The starting design is an antibody Fv that sits across a short helix and the neighbouring strands and loops of a glutaredoxin from unclassified Actinomycetota. Every structure here comes from a model, and every effect on binding is a prediction from assessing those interfaces, with nothing measured.

Target: MSSILFVTRAGCMLCAEARPLVETEAARRGHAFEVADIDRLDWQARWGDRVPVVLRDGVEVLSGRFTRRLIRRALR

Starting design: VH: QVQLQQSGTELKKPGASVKISCKATGYNIIDYFTEWIKQRPGHGLEWIGEIYLKKNYINYNENFKGKATFTANTSSNTVYMQLSSLTSEDSAVYYCARTSGGTGIDYWGQGTLVTVSA VL: DIVMTQSQKFMSTSVGDRVSVTCKASQNIHYLLAWYQEKPGQSPKTLIYSAKHRASGVPDRFTGSASGTDFTLTITNVQSEDLAEYFCQQRFKGPYTFGGGTKLEIK

The two are predicted to dock like this:
Amino acid sequence: MSSILFVTRAGCMLCAEARPLVETEAARRGHAFEVADIDRLDWQARWGDRVPVVLRDGVEVLSGRFTRRLIRRALR
Amino acid sequence: QVQLQQSGTELKKPGASVKISCKATGYNIIDYFTEWIKQRPGHGLEWIGEIYLKKNYINYNENFKGKATFTANTSSNTVYMQLSSLTSEDSAVYYCARTSGGTGIDYWGQGTLVTVSA
Amino acid sequence: DIVMTQSQKFMSTSVGDRVSVTCKASQNIHYLLAWYQEKPGQSPKTLIYSAKHRASGVPDRFTGSASGTDFTLTITNVQSEDLAEYFCQQRFKGPYTFGGGTKLEIK
């Protein structure tokens, strides 16, 4: 059981495509799933070029463009 | 080898200003966040803010807006913090620190003691 | 601002003991927590990042754990050089606030 944080921002097409895939896999594995908007958290300088980012228990496991296969591996 | 070398102890009178330097070796200050932290005896640690030159980004803790100003000289690989309108509440040790990505501080400067007395 | 609480300001232990330093966040910080060690006369040193991950060069007798908003730094087989003040810091939302610190005394 892990905590999955999906790091995103408004207007991010890769984020919109990736979010449902990550959320579905997190649910299938019984992980908690939450969303962090980088603009609300003032994370633009730290994360803005790298969204979408997936943190598992506070550690980056995915960033940028990733496939369903990579998602399954990262959340296994 | 990564190192952050800060300027030495400062004795100041109320109303003066002070500028603390933080010289980096072993990396380029443009590529990392530099953070500043205040430590007063009995009051723990207080995050002052951060600067990230690659994105022209500065973020101050609201409690330090107007008090602290961050600048840098990339040719000397040095970040500065200026504290203005000093009061006794500004007497503290000040640290600079480097942050790599989103995981937190990985290197700390040795600290700079600032003492403000009449 | 997120408040980080270290309820024990002082702790006393002996060489060879097991001791736990606790830190509580006022809201969910998603495991984005660091632990620092400040030995007398030295600058702080990072021990743990992301709640559980040891920084490079940190002995494995230092272990971080988390449950919800409760975070623990556990030191097993305490050594005399572990005399220090220990701070937590949340790294989730600016300002990146610290706990009040815990001074560990070695008898």

Numbering runs sequentially along each chain. The heavy chain holds the helix: Phe33 lies against the target's Ala45 and Arg46, Glu50 pairs with that arginine, and Tyr52, Lys55 and Tyr57 surround the alanine. The light chain spreads from the target's Leu41 and Trp43 across to its Asp57–Val59 stretch.

The first mutant, heavy-chain Glu50Gly with light-chain Tyr31Thr, is predicted to be strongly deleterious. Glycine cannot replace the salt bridge to target Arg46, and threonine is much shorter than the ring that rested on target Ser3 and Asp57. No reliable pose emerges, and either loss could be responsible.

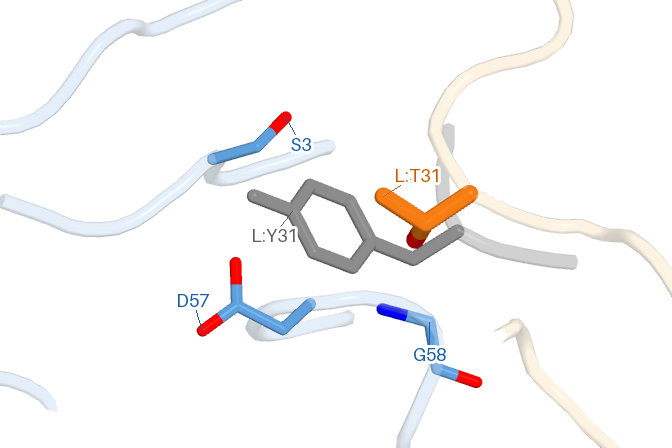
Light-chain Tyr31Thr near target Ser3, Asp57 and Gly58, with the old side chain gray, the new one orange and target residues blue. Here and below, any dashes link polar atoms that lie close in one sampled model; some don't hold up in repeat predictions, and the text doesn't count them.

Heavy-chain Tyr52Ile and Asn59Gln together are predicted to be deleterious. Isoleucine still meets target Ala45, and glutamine, like asparagine, only grazes target Asp42. Light-chain Tyr96 gains a hold on target Arg46, but heavy-chain Phe33 leaves the alanine and heavy-chain Tyr57 loses its backbone hydrogen bond, suggesting a less snug fit on the helix.

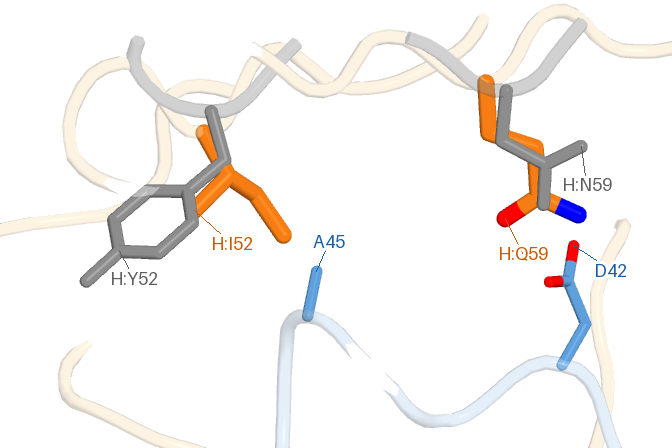
Heavy-chain Tyr52Ile and Asn59Gln with target Asp42 and Ala45.

For light-chain Tyr31Gly plus Arg91Pro, the prediction is strongly deleterious. Removing a positive charge beside target Arg46 ought to help, but proline constrains the backbone and glycine strips away the ring on target Ser3 and Asp57. The model cannot place this mutant with confidence.

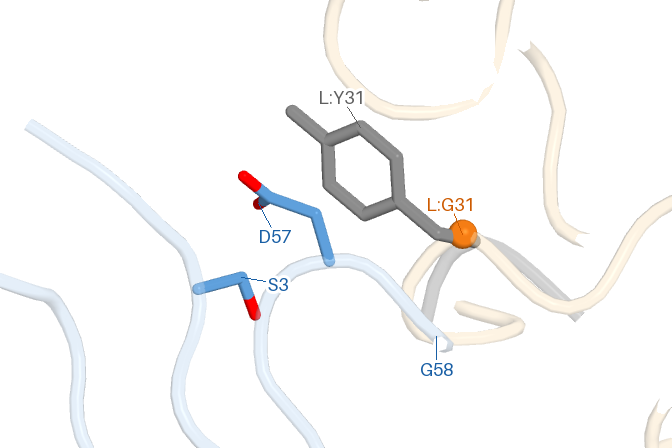
Light-chain Tyr31Gly with target Ser3, Asp57 and Gly58.

Pairing light-chain Tyr31Gly with Lys52Thr is also predicted to be strongly deleterious. Target Asp57 loses both its aromatic neighbour and its salt-bridge partner, which may be why the pose is uncertain.

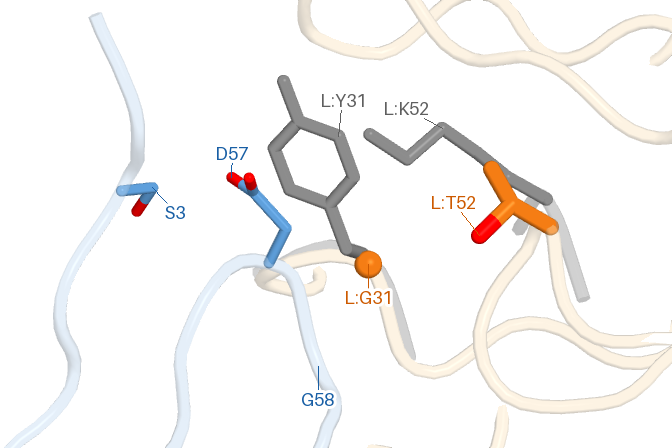
Light-chain Tyr31Gly and Lys52Thr with target Ser3, Asp57 and Gly58.

Heavy-chain Tyr57Asp with light-chain Tyr31Phe gives a strongly deleterious prediction, again without a dependable pose. Phenylalanine drops only a hydroxyl. Aspartate is the more drastic swap, putting negative charge where tyrosine bonded to the backbone of the acidic target Asp42, though the effects cannot be separated.

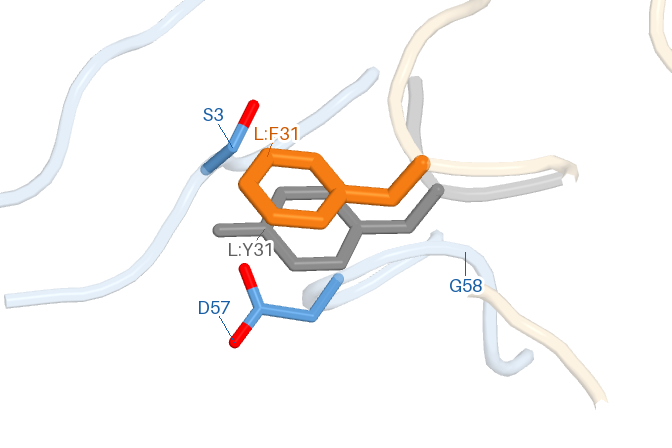
Light-chain Tyr31Phe with target Ser3, Asp57 and Gly58.

Heavy-chain Gly101Pro and Gly102His are predicted to be beneficial. The glycines only skimmed the target. Proline now presses against target Arg46 and may stiffen CDR-H3, while histidine just reaches target Arg50 and Glu60. Light-chain Leu32 slips off target Leu55, but this mutant becomes the incumbent.

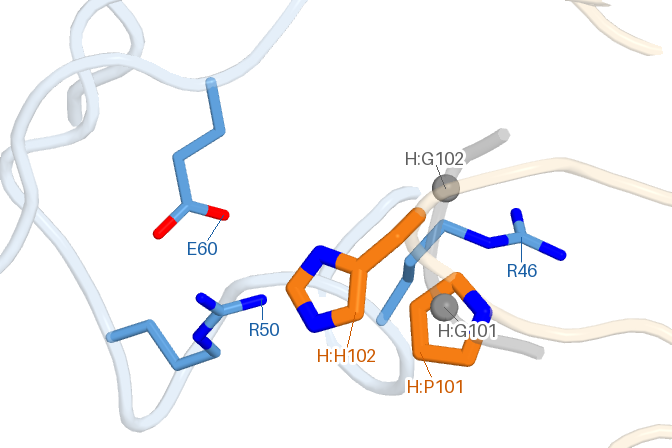
Heavy-chain Gly101Pro and Gly102His with target Arg46, Arg50 and Glu60, the old binder overlaid on the new pose.

Against that incumbent, light-chain Tyr31Leu with Lys93Gln is predicted to be deleterious. Glutamine keeps the contact with target Leu41, and leucine touches target Asp57 but misses Ser3. The light-chain Lys52 salt bridge and heavy-chain Tyr57's hold on target Asp42 also go, so the cost seems to spread beyond the swaps.

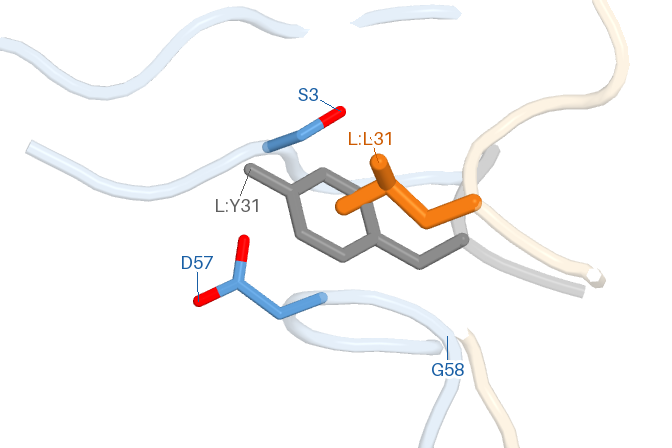
Light-chain Tyr31Leu with target Ser3, Asp57 and Gly58.

The prediction for heavy-chain Phe33Trp plus Tyr52Met is strongly deleterious. Tryptophan still covers target Ala45 and Arg46, but methionine loses the alanine. Heavy-chain Lys55 gains a backbone hydrogen bond there, while heavy-chain Tyr57 releases target Asp42. A bulkier ring beside a flexible side chain may fit the helix poorly.

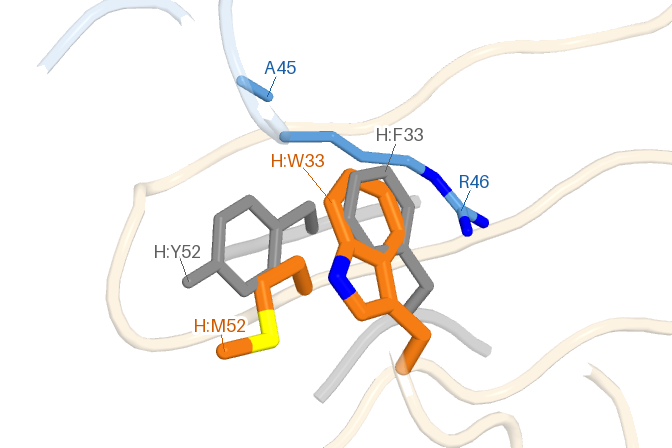
Heavy-chain Phe33Trp and Tyr52Met with target Ala45 and Arg46.

Heavy-chain Glu50Asp with light-chain Ser50Met is predicted to be strongly deleterious too. Aspartate keeps the charge but may fall short of target Arg46. Methionine adds bulk and lacks the hydroxyl that bonded to the backbone of target Gly58. With no trustworthy pose, both explanations remain tentative.

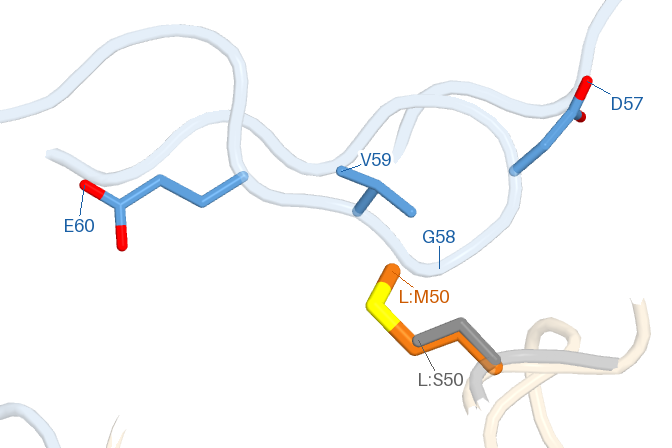
Light-chain Ser50Met with target Asp57, Gly58, Val59 and Glu60, the mutant overlaid on the earlier design's pose.

Light-chain Leu32Phe and Tyr96Asn come out neutral in the prediction, so the incumbent stays. Phenylalanine keeps target Trp43 and trades Gly58 for Leu5 and Leu55, a good hydrophobic match. Asparagine gives up tyrosine's faint contacts, and heavy-chain Tyr57 and Asn59 lose bonds to target Asp42. Gains and losses apparently cancel.

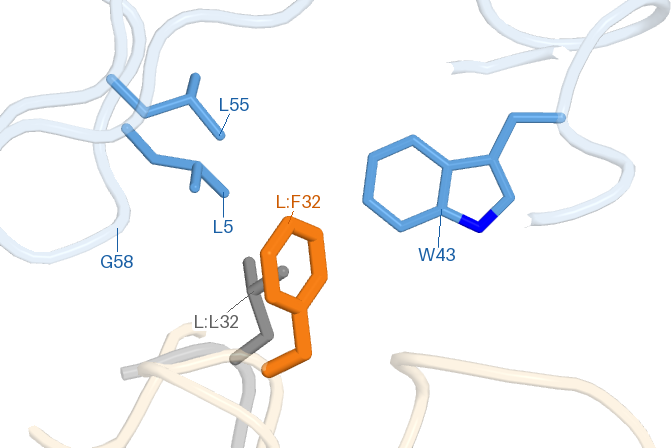
Light-chain Leu32Phe with target Leu5, Trp43, Leu55 and Gly58.

Heavy-chain Pro101Gly with His102Pro, which moves the proline along by one, is predicted to be strongly deleterious. The packing on target Arg46 disappears, and neither new residue holds the target steadily. Proline somewhere in this loop is apparently not enough.

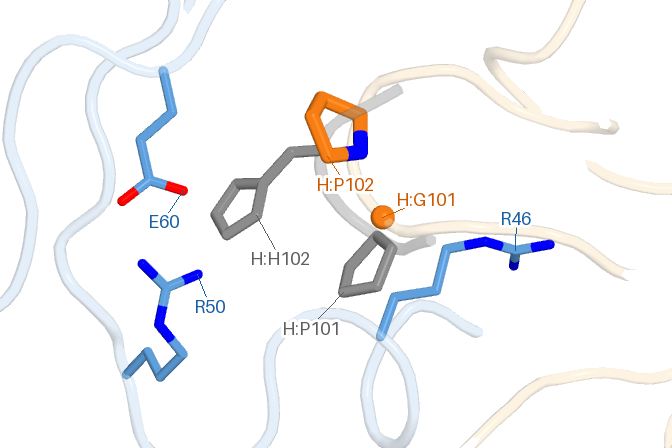
Heavy-chain Pro101Gly and His102Pro with target Arg46, Arg50 and Glu60.

Combining heavy-chain Ser100Asp with light-chain His53Met is predicted to be beneficial, and both swaps carry forward. Aspartate, like serine, makes no lasting contact, and methionine takes over histidine's place on target Val59. Heavy-chain His102 now lies against target Arg50. Added negative charge may suit the target's arginines, but the contacts explain little.

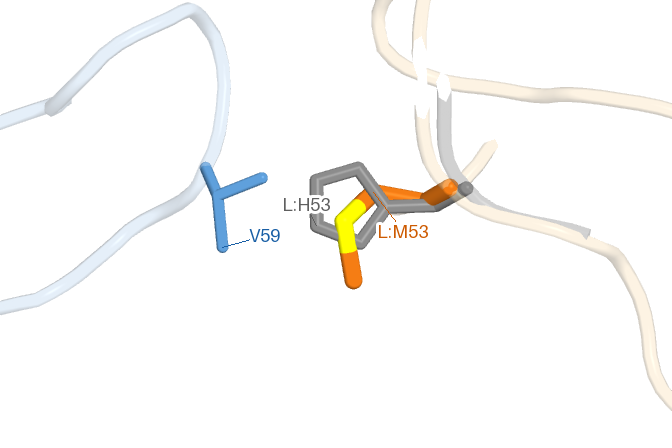
Light-chain His53Met with target Val59.

Heavy-chain Ile58Thr and light-chain Gly94Pro are predicted to be neutral and are not kept. Position 58 stays off the target, and proline only brushes target Leu41 and Asp42. Heavy-chain His102 gains a hydrogen bond to target Glu60, while heavy-chain Tyr57 loses one to target Asp42.

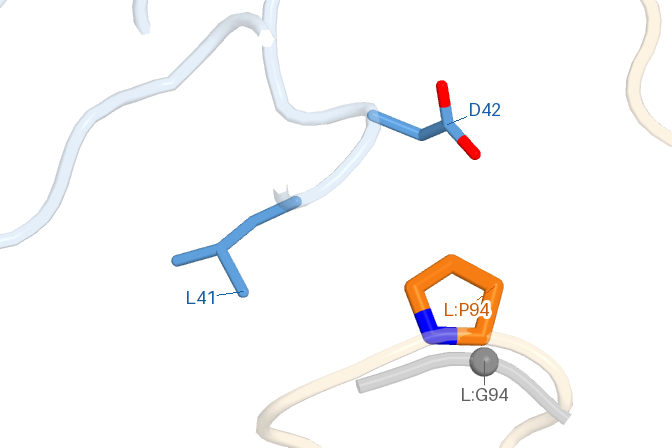
Light-chain Gly94Pro with target Leu41 and Asp42.

Heavy-chain Asn56Asp with light-chain Tyr31Gly, Arg91Trp and Lys93Leu is predicted to be strongly deleterious. Aspartate stays clear of the target, and tryptophan replaces a like charge with packing on target Arg46. However, glycine hardly reaches target Asp57, leucine loosens on target Leu41, and heavy-chain Pro101 leaves the arginine. Those losses probably outweigh the gains.

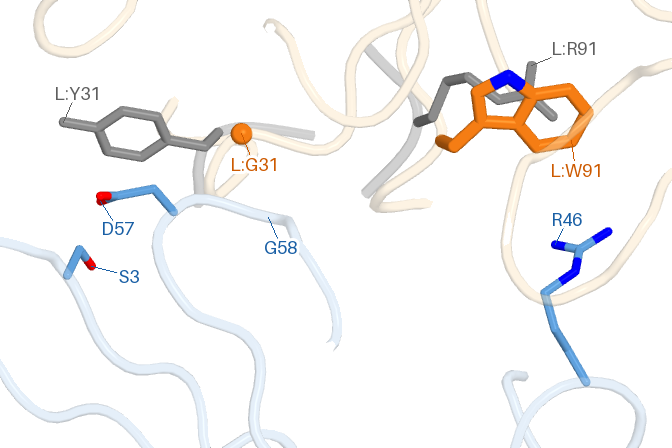
Light-chain Tyr31Gly and Arg91Trp with target Ser3, Arg46, Asp57 and Gly58.

Heavy-chain Phe33Leu with light-chain Lys52Arg, Met53Asn and Arg91Trp is predicted to be beneficial and replaces the incumbent. Leucine keeps target Ala45 and Arg46, arginine adds packing to the salt bridge with target Asp57, and asparagine largely lets go of target Val59. Tryptophan again rests on target Arg46, this time with light-chain Tyr31 intact. Relieving that repulsion is a plausible contribution, but no swap is isolated.

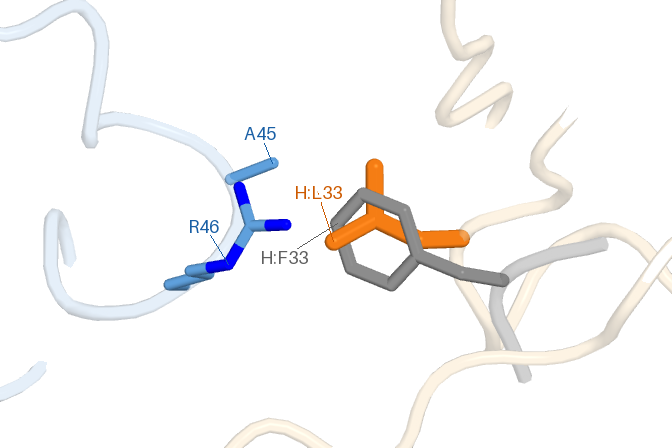
Heavy-chain Phe33Leu with target Ala45 and Arg46.

This mutant is the best overall, with a confidently modelled interface and predicted binding far better than the start. It carries heavy-chain Phe33Leu, Ser100Asp, Gly101Pro and Gly102His, and light-chain Lys52Arg, His53Asn and Arg91Trp.

Final design: VH: QVQLQQSGTELKKPGASVKISCKATGYNIIDYLTEWIKQRPGHGLEWIGEIYLKKNYINYNENFKGKATFTANTSSNTVYMQLSSLTSEDSAVYYCARTDPHTGIDYWGQGTLVTVSA VL: DIVMTQSQKFMSTSVGDRVSVTCKASQNIHYLLAWYQEKPGQSPKTLIYSARNRASGVPDRFTGSASGTDFTLTITNVQSEDLAEYFCQQWFKGPYTFGGGTKLEIK

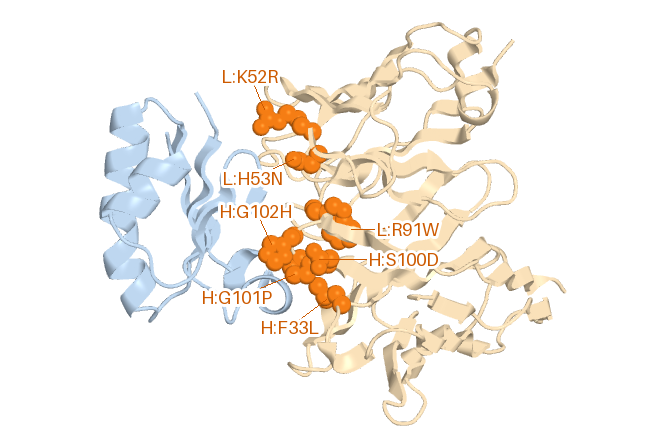
The final complex, target pale blue and binder pale orange, with side chains that differ from the start as orange spheres.

The predictions favor surrounding target Arg46 with acids, heavy-chain Glu35 and Glu50, and with nonpolar surfaces, heavy-chain Leu33 and Pro101 and light-chain Trp91. Heavy-chain Tyr52 and Tyr57 suit target Ala45, heavy-chain Lys55 pairs with target Asp49, and heavy-chain His102 bonds to target Arg50 and Glu60. From the light chain, target Trp43 takes the hydrophobic Leu32 and Phe92, target Asp57 takes Tyr31 and a positive charge at 52, and target Gly58 takes the small, polar Ser50.

Although these swaps never came alone, the predictions argue against replacing light-chain Tyr31 or heavy-chain Tyr52, shortening heavy-chain Glu50, enlarging light-chain Ser50, putting an acid at heavy-chain 57, or shifting the CDR-H3 proline.